Side-chain edits in a minibinder against a bacterial thioredoxin family protein

The target is a thioredoxin family protein from Alphaproteobacteria. The site is built mostly from loops and combines aromatic side chains with an acidic patch and a basic one.

Target sequence: MHFRTALGASLLLLAACSSEASERAVPQETIDAAAAGVVTYPLALDPACRDGRAKAYDQCSNQIDIYSAALEQARAENKALLVIIGAEWCTWCHAFDATLKGATANYDYINRHKRGDVSQAALDLATYVAANFVVVHVEDDFAPGADEVIAAAGAQDYFQEKYPTIFAVGPDGKFAAKLNHPYVKILKQGLSSYHGYDRKLVFEELKRLHTAALGG

Starting minibinder, 66 residues: GFTGLSYEELVQLGLRRLRETSYAAGYTPAEQRQGVENRFRRYEARLRARGLDTDVDAYDAVEILF

Structure prediction before any mutation:
Amino acid sequence: MHFRTALGASLLLLAACSSEASERAVPQETIDAAAAGVVTYPLALDPACRDGRAKAYDQCSNQIDIYSAALEQARAENKALLVIIGAEWCTWCHAFDATLKGATANYDYINRHKRGDVSQAALDLATYVAANFVVVHVEDDFAPGADEVIAAAGAQDYFQEKYPTIFAVGPDGKFAAKLNHPYVKILKQGLSSYHGYDRKLVFEELKRLHTAALGG
Amino acid sequence: GFTGLSYEELVQLGLRRLRETSYAAGYTPAEQRQGVENRFRRYEARLRARGLDTDVDAYDAVEILF
């Protein structure tokens, strides 16, 4: 929510006349600044890997190395590690990444599920993720190492072959809790080319995951 | 093995599901096919490693994976 910060102006408005203030959208610049604080592994994508087409997943490197680096950073910063197992071709995986980074539109541009102005929820979510998580994308289709990540986290019973599978890892390097993916999705009934997430439900789930990983 | 479809039929059904997403359009046909084959192979290997039945109905496997 964009609050008026001019208390002096608010006092003058109350004294002069009563008017309804509209809730203003959060400026995109503010959301982008918060989203820039979200640490997402891999930190860089090799343009030589598969012609540089990847946007979120490293399709060439051994995933255990990416995971281990992300876990070390999460430990150093007193954050939980948010593990997102998926693949570069996975549309839900990209939609989730965009959601964590403050996106205000739905991923695939069909706006049937846009529910009014979501800019404050997008800001709140990106701010929370930046403060409390390191994010790691684990590629399970083209690159080696995802099985080693799952084993290292002790997450074998929680990976059900669906992409994305999203869970938190605590400082002990072990699975703490899994995000309820069906719960947070915005689904179109019938014919659908739309993928999106409810930002407030994602925020609530990430708070639950953080508590499980770090004790609150 | 996956039951009810030949290997090529399984792959073609997986490819149909993959091509229904916008990100699949950014991949070559060879990359798309390799990705589909990888998904089935890894799923079967994981079932085997967990001691679960690997004779999964082909259509169920496609619904799970894609």

The loop after the binder's first helix lies against target Trp89 and Thr91. The second helix runs from target Arg50 and Arg53, past Phe142, to the acidic Asp140, Asp147 and Glu161. Each step edits the best design so far, called the template. All structures and outcomes here come from computation, with nothing measured at the bench.

The first step is Gly26→Asp, at a binder loop residue whose backbone hydrogen-bonds to target Arg53. The variant ranks lower. It cannot be placed reliably on the target, so there are no contacts to read, but the loop may need glycine's conformational freedom.

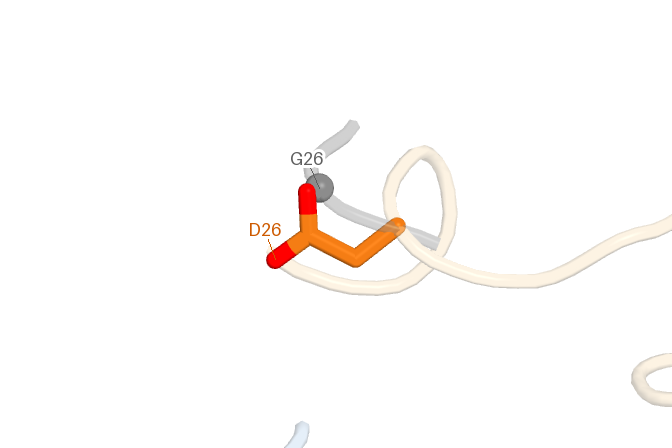
Gly26→Asp, with the old residue gray and the new one orange; target residues are blue in close-ups, though none is near enough to appear here. In every panel, a dashed line is a polar contact in that particular model; the text counts only contacts that most of the models share.

Next comes Tyr43→Arg in the second helix, where the tyrosine rests against target Glu161. This gives a poorer predicted binder, again without a trustworthy model of the complex. Arginine complements glutamate in charge, but the ring's packing may matter more.

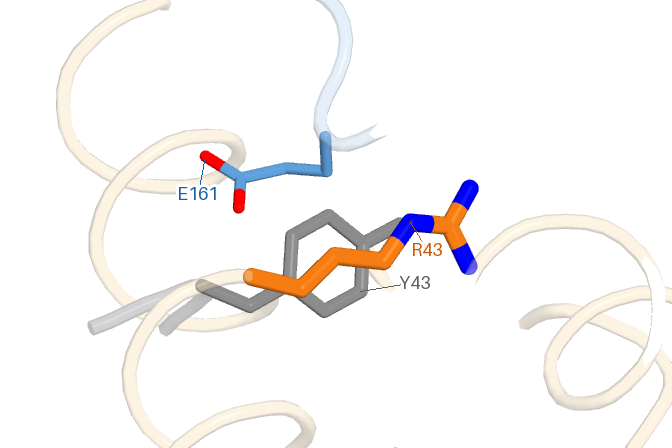
Tyr43→Arg beside target Glu161.

Arg42→Lys changes the neighbouring residue, which forms salt bridges with target Asp140 and Asp147 and hydrogen-bonds to the Asp140 backbone. The design ranks far higher and becomes the template. Lysine gives up the salt bridges in this model and bonds to the backbones of target Asp140 and Ala143, while binder Thr21 gains a bond to the backbone of target Trp89. A compact ammonium group probably fits among the carbonyls near Asp140 better than a broad guanidinium.

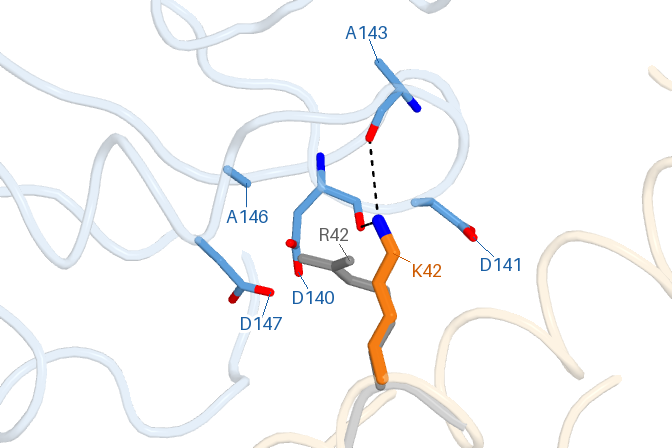
Arg42→Lys among target Asp140, Asp141, Ala143, Ala146 and Asp147.

Tyr27→Phe and Gln34→Asp come together. The loop tyrosine hydrogen-bonds to target Gln59 and lies against Glu88, Trp89 and Phe142, and the glutamine, in the second helix, also touches Phe142. The pair is predicted to destabilize the complex. Phenylalanine keeps the packing but loses the hydrogen bond, and aspartate makes no lasting contact. Either loss could be responsible.

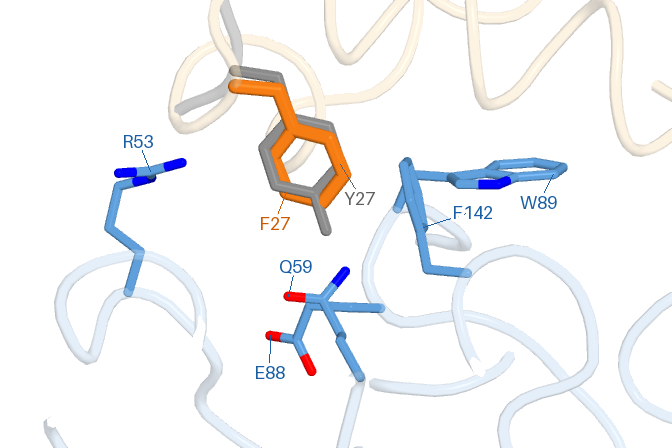
Tyr27→Phe with target Arg53, Gln59, Glu88, Trp89 and Phe142.

Lys42→Leu replaces the lysine that bonds to the backbones of target Asp140 and Ala143. The result ranks far lower and has no dependable binding geometry. Leucine's side chain cannot donate a hydrogen bond, so it would presumably leave these carbonyls without a partner.

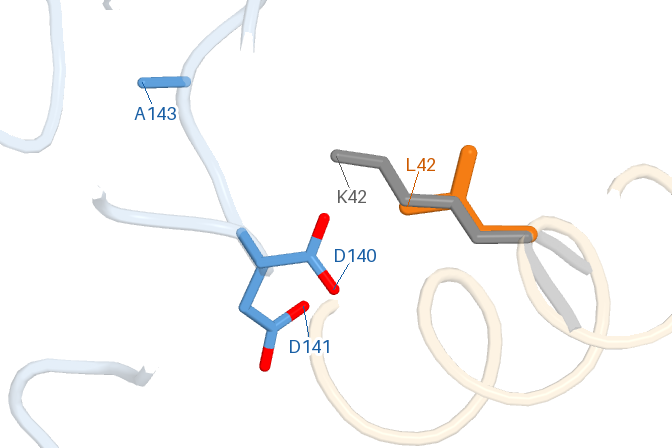
Lys42→Leu, with the variant laid onto the earlier design's pose, near target Asp140, Asp141 and Ala143.

Early in the second helix, Glu31→Gln alters the residue that forms salt bridges with target Arg50 and Arg53. The variant is a much poorer predicted binder, and its placement is uncertain. Since glutamine is nearly the same size as glutamate, the negative charge is probably what counts.

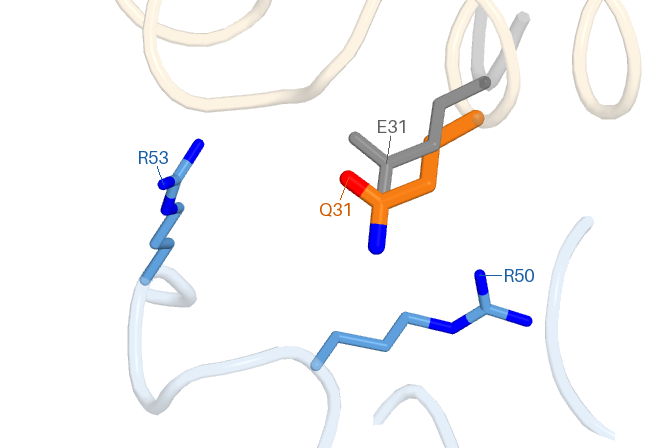
Glu31→Gln opposite target Arg50 and Arg53.

Ala24→Leu falls at a loop position with no consistent target contact. It is predicted to stabilize the complex and joins Lys42 in the template. The leucine only grazes target Trp89, but its neighbours rearrange. Binder Ser22 now meets Trp89, binder Tyr23 makes a backbone-to-backbone hydrogen bond with it, and binder Thr21 trades its bond to Trp89 for one to target Thr91. The benefit may therefore come from how the loop settles.

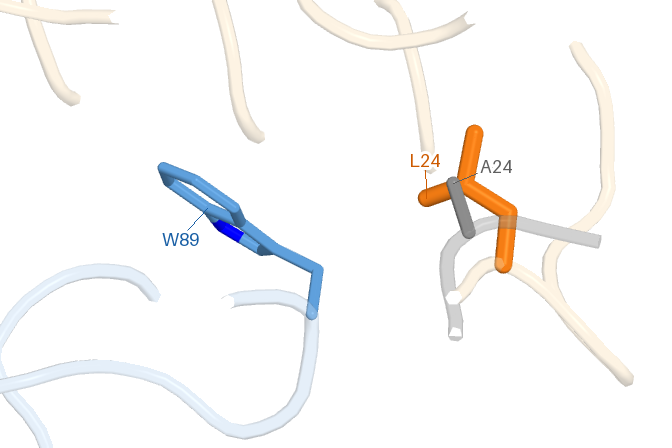
Ala24→Leu near target Trp89.

In the same loop, Ser22→Pro replaces the serine now lying against target Trp89. This step ranks far lower. Proline only brushes target Thr91 and Tyr107, and the new backbone hydrogen bonds of binder Thr21 and Tyr23 disappear. Its ring restricts the backbone, which plausibly pulls the loop out of register.

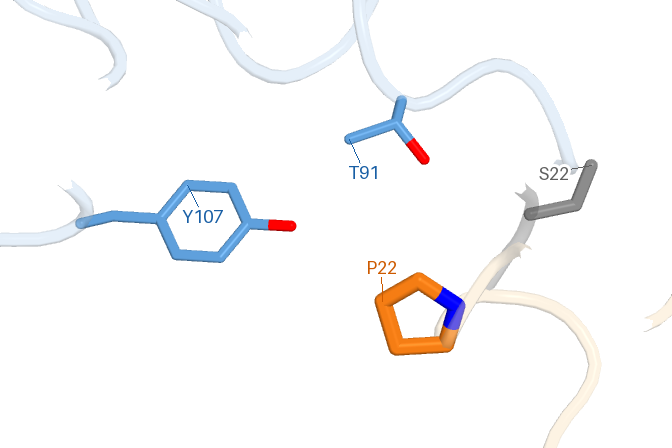
Ser22→Pro, with the old binder laid onto the new pose, near target Thr91 and Tyr107.

Ser22→Pro is then paired with Gly35→Ala. The serine rests on target Trp89, while the glycine, in the second helix, scarcely reaches target Asp141 and Phe142. Together they make a better predicted binder, and both are carried forward. Ala35 sits against target Phe142 and Pro22 against target Thr91. The loop again loses backbone hydrogen bonds, but the side chain of binder Thr21 now bonds to Thr91 and the Trp89 backbone. Because proline alone ranks far lower, alanine makes the difference in this background, probably by filling a gap and steadying the helix.

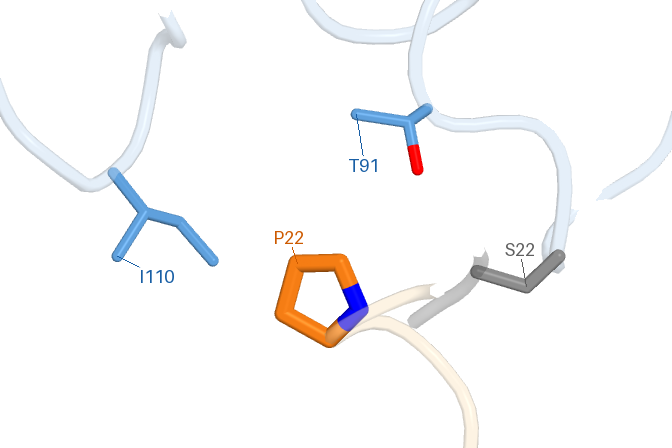
Ser22→Pro in the paired edit, with the old binder laid onto the new pose, near target Thr91 and Ile110.

Tyr23→Leu exchanges a loop residue that lies across target Trp89, Thr91 and His94. A large destabilization is predicted. Leucine makes only glancing contact with Trp89 and Thr91 and none with His94, suggesting that this surface needs the reach and flat face of a ring.

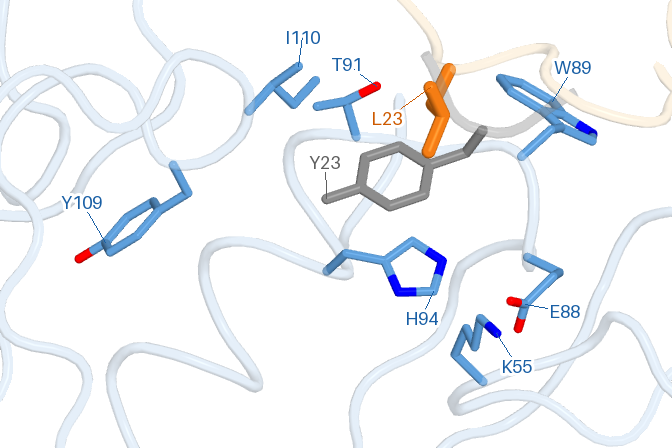
Tyr23→Leu with target Lys55, Glu88, Trp89, Thr91, His94, Tyr109 and Ile110.

Ala35→Ser adds a hydroxyl to the methyl group facing target Phe142. The variant ranks below the template. Serine leaves Phe142 and hydrogen-bonds to target Asp141, while binder Asn38 loses a bond to that aspartate. The new polar contact apparently does not repay the lost packing, and serine also favors a helix less than alanine does.

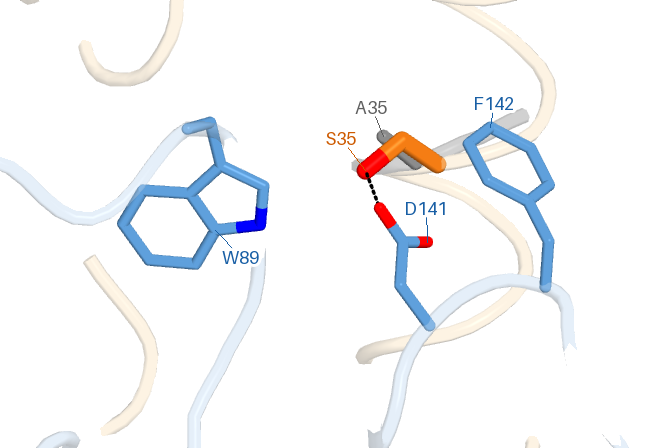
Ala35→Ser with target Trp89, Asp141 and Phe142.

Pro22→Tyr and Gly26→Asp both change the loop, where proline touches target Thr91 and the glycine backbone bonds to target Arg53. The combination is a poorer predicted binder. Tyrosine spreads over target Trp89, Cys90 and Thr91, and aspartate keeps the backbone bond and adds a salt bridge to target Lys55. However, binder Thr21 loses its hold on Trp89 and Thr91. That may outweigh the gains, though neither edit can be singled out.

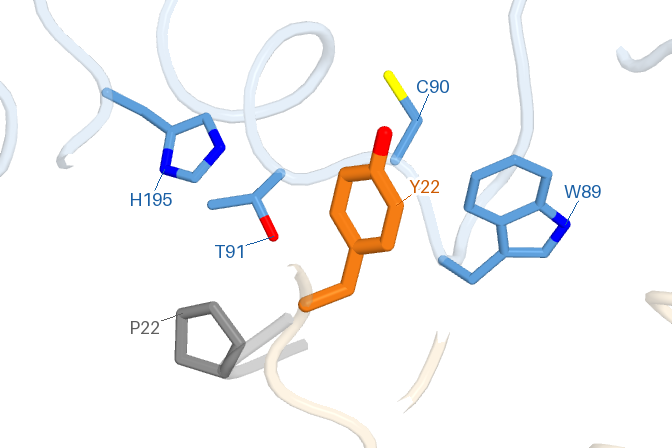
Pro22→Tyr, with the old binder laid onto the new pose, near target Trp89, Cys90, Thr91 and His195.

Another step combines Pro22→Ala with Lys42→Arg. The proline rests on target Thr91, and in this template the lysine bonds to the backbones of target Asp140 and Asp141 and forms a salt bridge with Asp140. The design ranks lower. Alanine meets target Trp89, and the loop recovers backbone hydrogen bonds at the expense of binder Thr21's side-chain contacts. Arginine regains target Asp147 but drops the Asp141 backbone. This agrees with the earlier preference for lysine, although the loop edit may contribute.

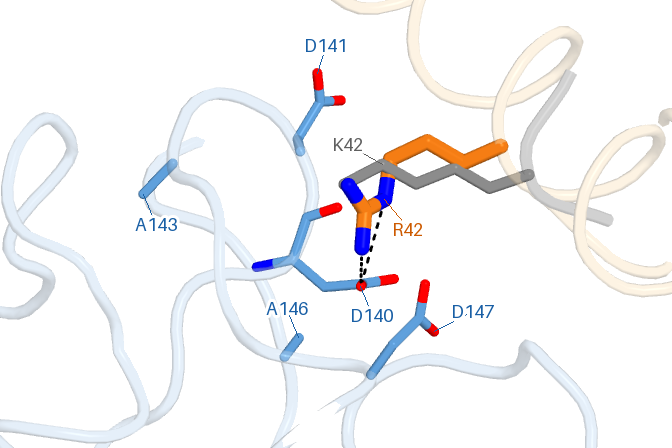
Lys42→Arg among target Asp140, Asp141, Ala143, Ala146 and Asp147.

Pro22→Leu is tried alongside Arg50→Lys. The proline contacts target Thr91, and the binder's own Arg50, late in the second helix, bonds to the backbone of target Phe159. These edits are predicted to destabilize the complex greatly. Leucine moves onto target Trp89, binder Thr21 again loses its contacts there and with Thr91, and lysine bonds to the backbone of target Gln156 instead. The cost could arise at either position.

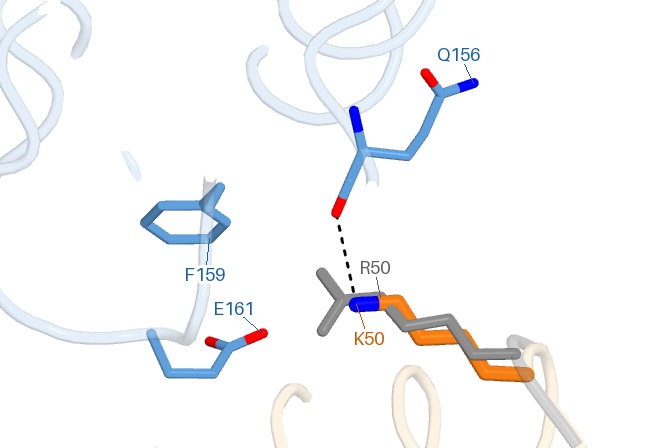
Binder Arg50→Lys with target Gln156, Phe159 and Glu161.

Gly26→Gln puts a neutral side chain on the loop residue whose backbone bonds to target Arg53. It ranks lower. Glutamine keeps that bond and leans on Arg53, but binder Tyr27 comes away from Arg53 and binder Tyr23 from target Trp89. Taken with the aspartate variants, this suggests that a side chain here disturbs the loop whether or not it is charged.

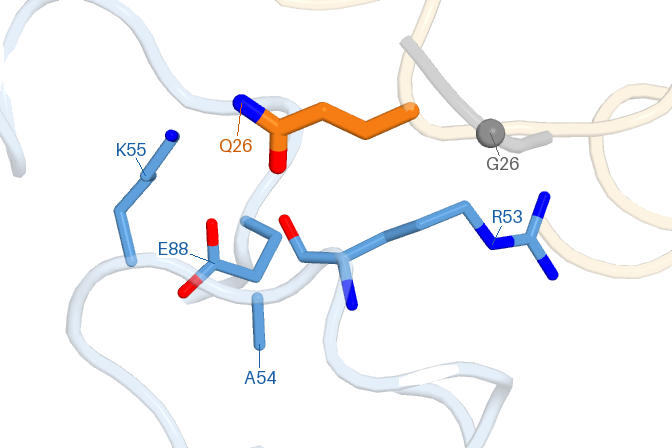
Gly26→Gln with target Arg53, Ala54, Lys55 and Glu88.

The best design of the series carries Ser22→Pro, Ala24→Leu, Gly35→Ala and Arg42→Lys. It ranks far higher than the start, and its interface is modelled with confidence.

Its sequence: GFTGLSYEELVQLGLRRLRETPYLAGYTPAEQRQAVENRFRKYEARLRARGLDTDVDAYDAVEILF

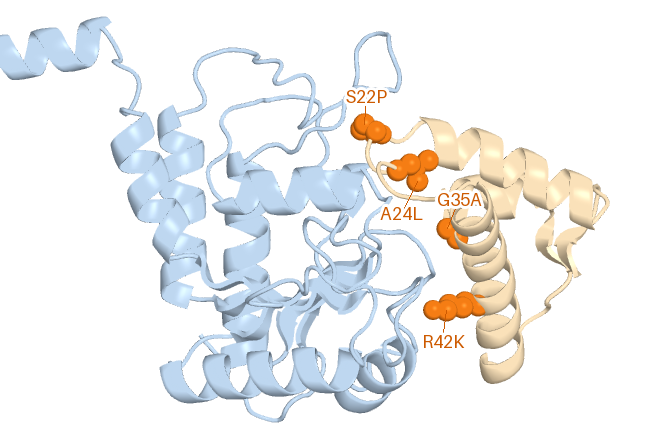
The whole final complex, with the target pale blue, the binder pale orange and the side chains that differ from the start as orange spheres.

The predictions favor a binder that covers the target's aromatic residues and matches the charges on either side. In the binder loop, that means an aromatic ring at 23 against target Trp89, Thr91 and His94, leucine over alanine at 24, and glycine at 26. Pro22 is supported only in company with Ala35, whose small nonpolar side chain meets target Phe142 alongside binder Tyr27 and Gln34.

Along the second helix, they favor a negative charge at 31 for target Arg50 and Arg53, lysine at 42 for the carbonyls around target Asp140, and tyrosine at 43 against target Glu161. Binder Arg39 and Arg46 also pair with the acidic patch in the model, though neither is varied. The changes to avoid are neutralizing 31, putting leucine at 23 or 42 or arginine at 43, making 35 polar, and adding a side chain at 26. A new hydrogen bond or salt bridge is not enough to improve predicted binding when it comes at the cost of the contacts around it.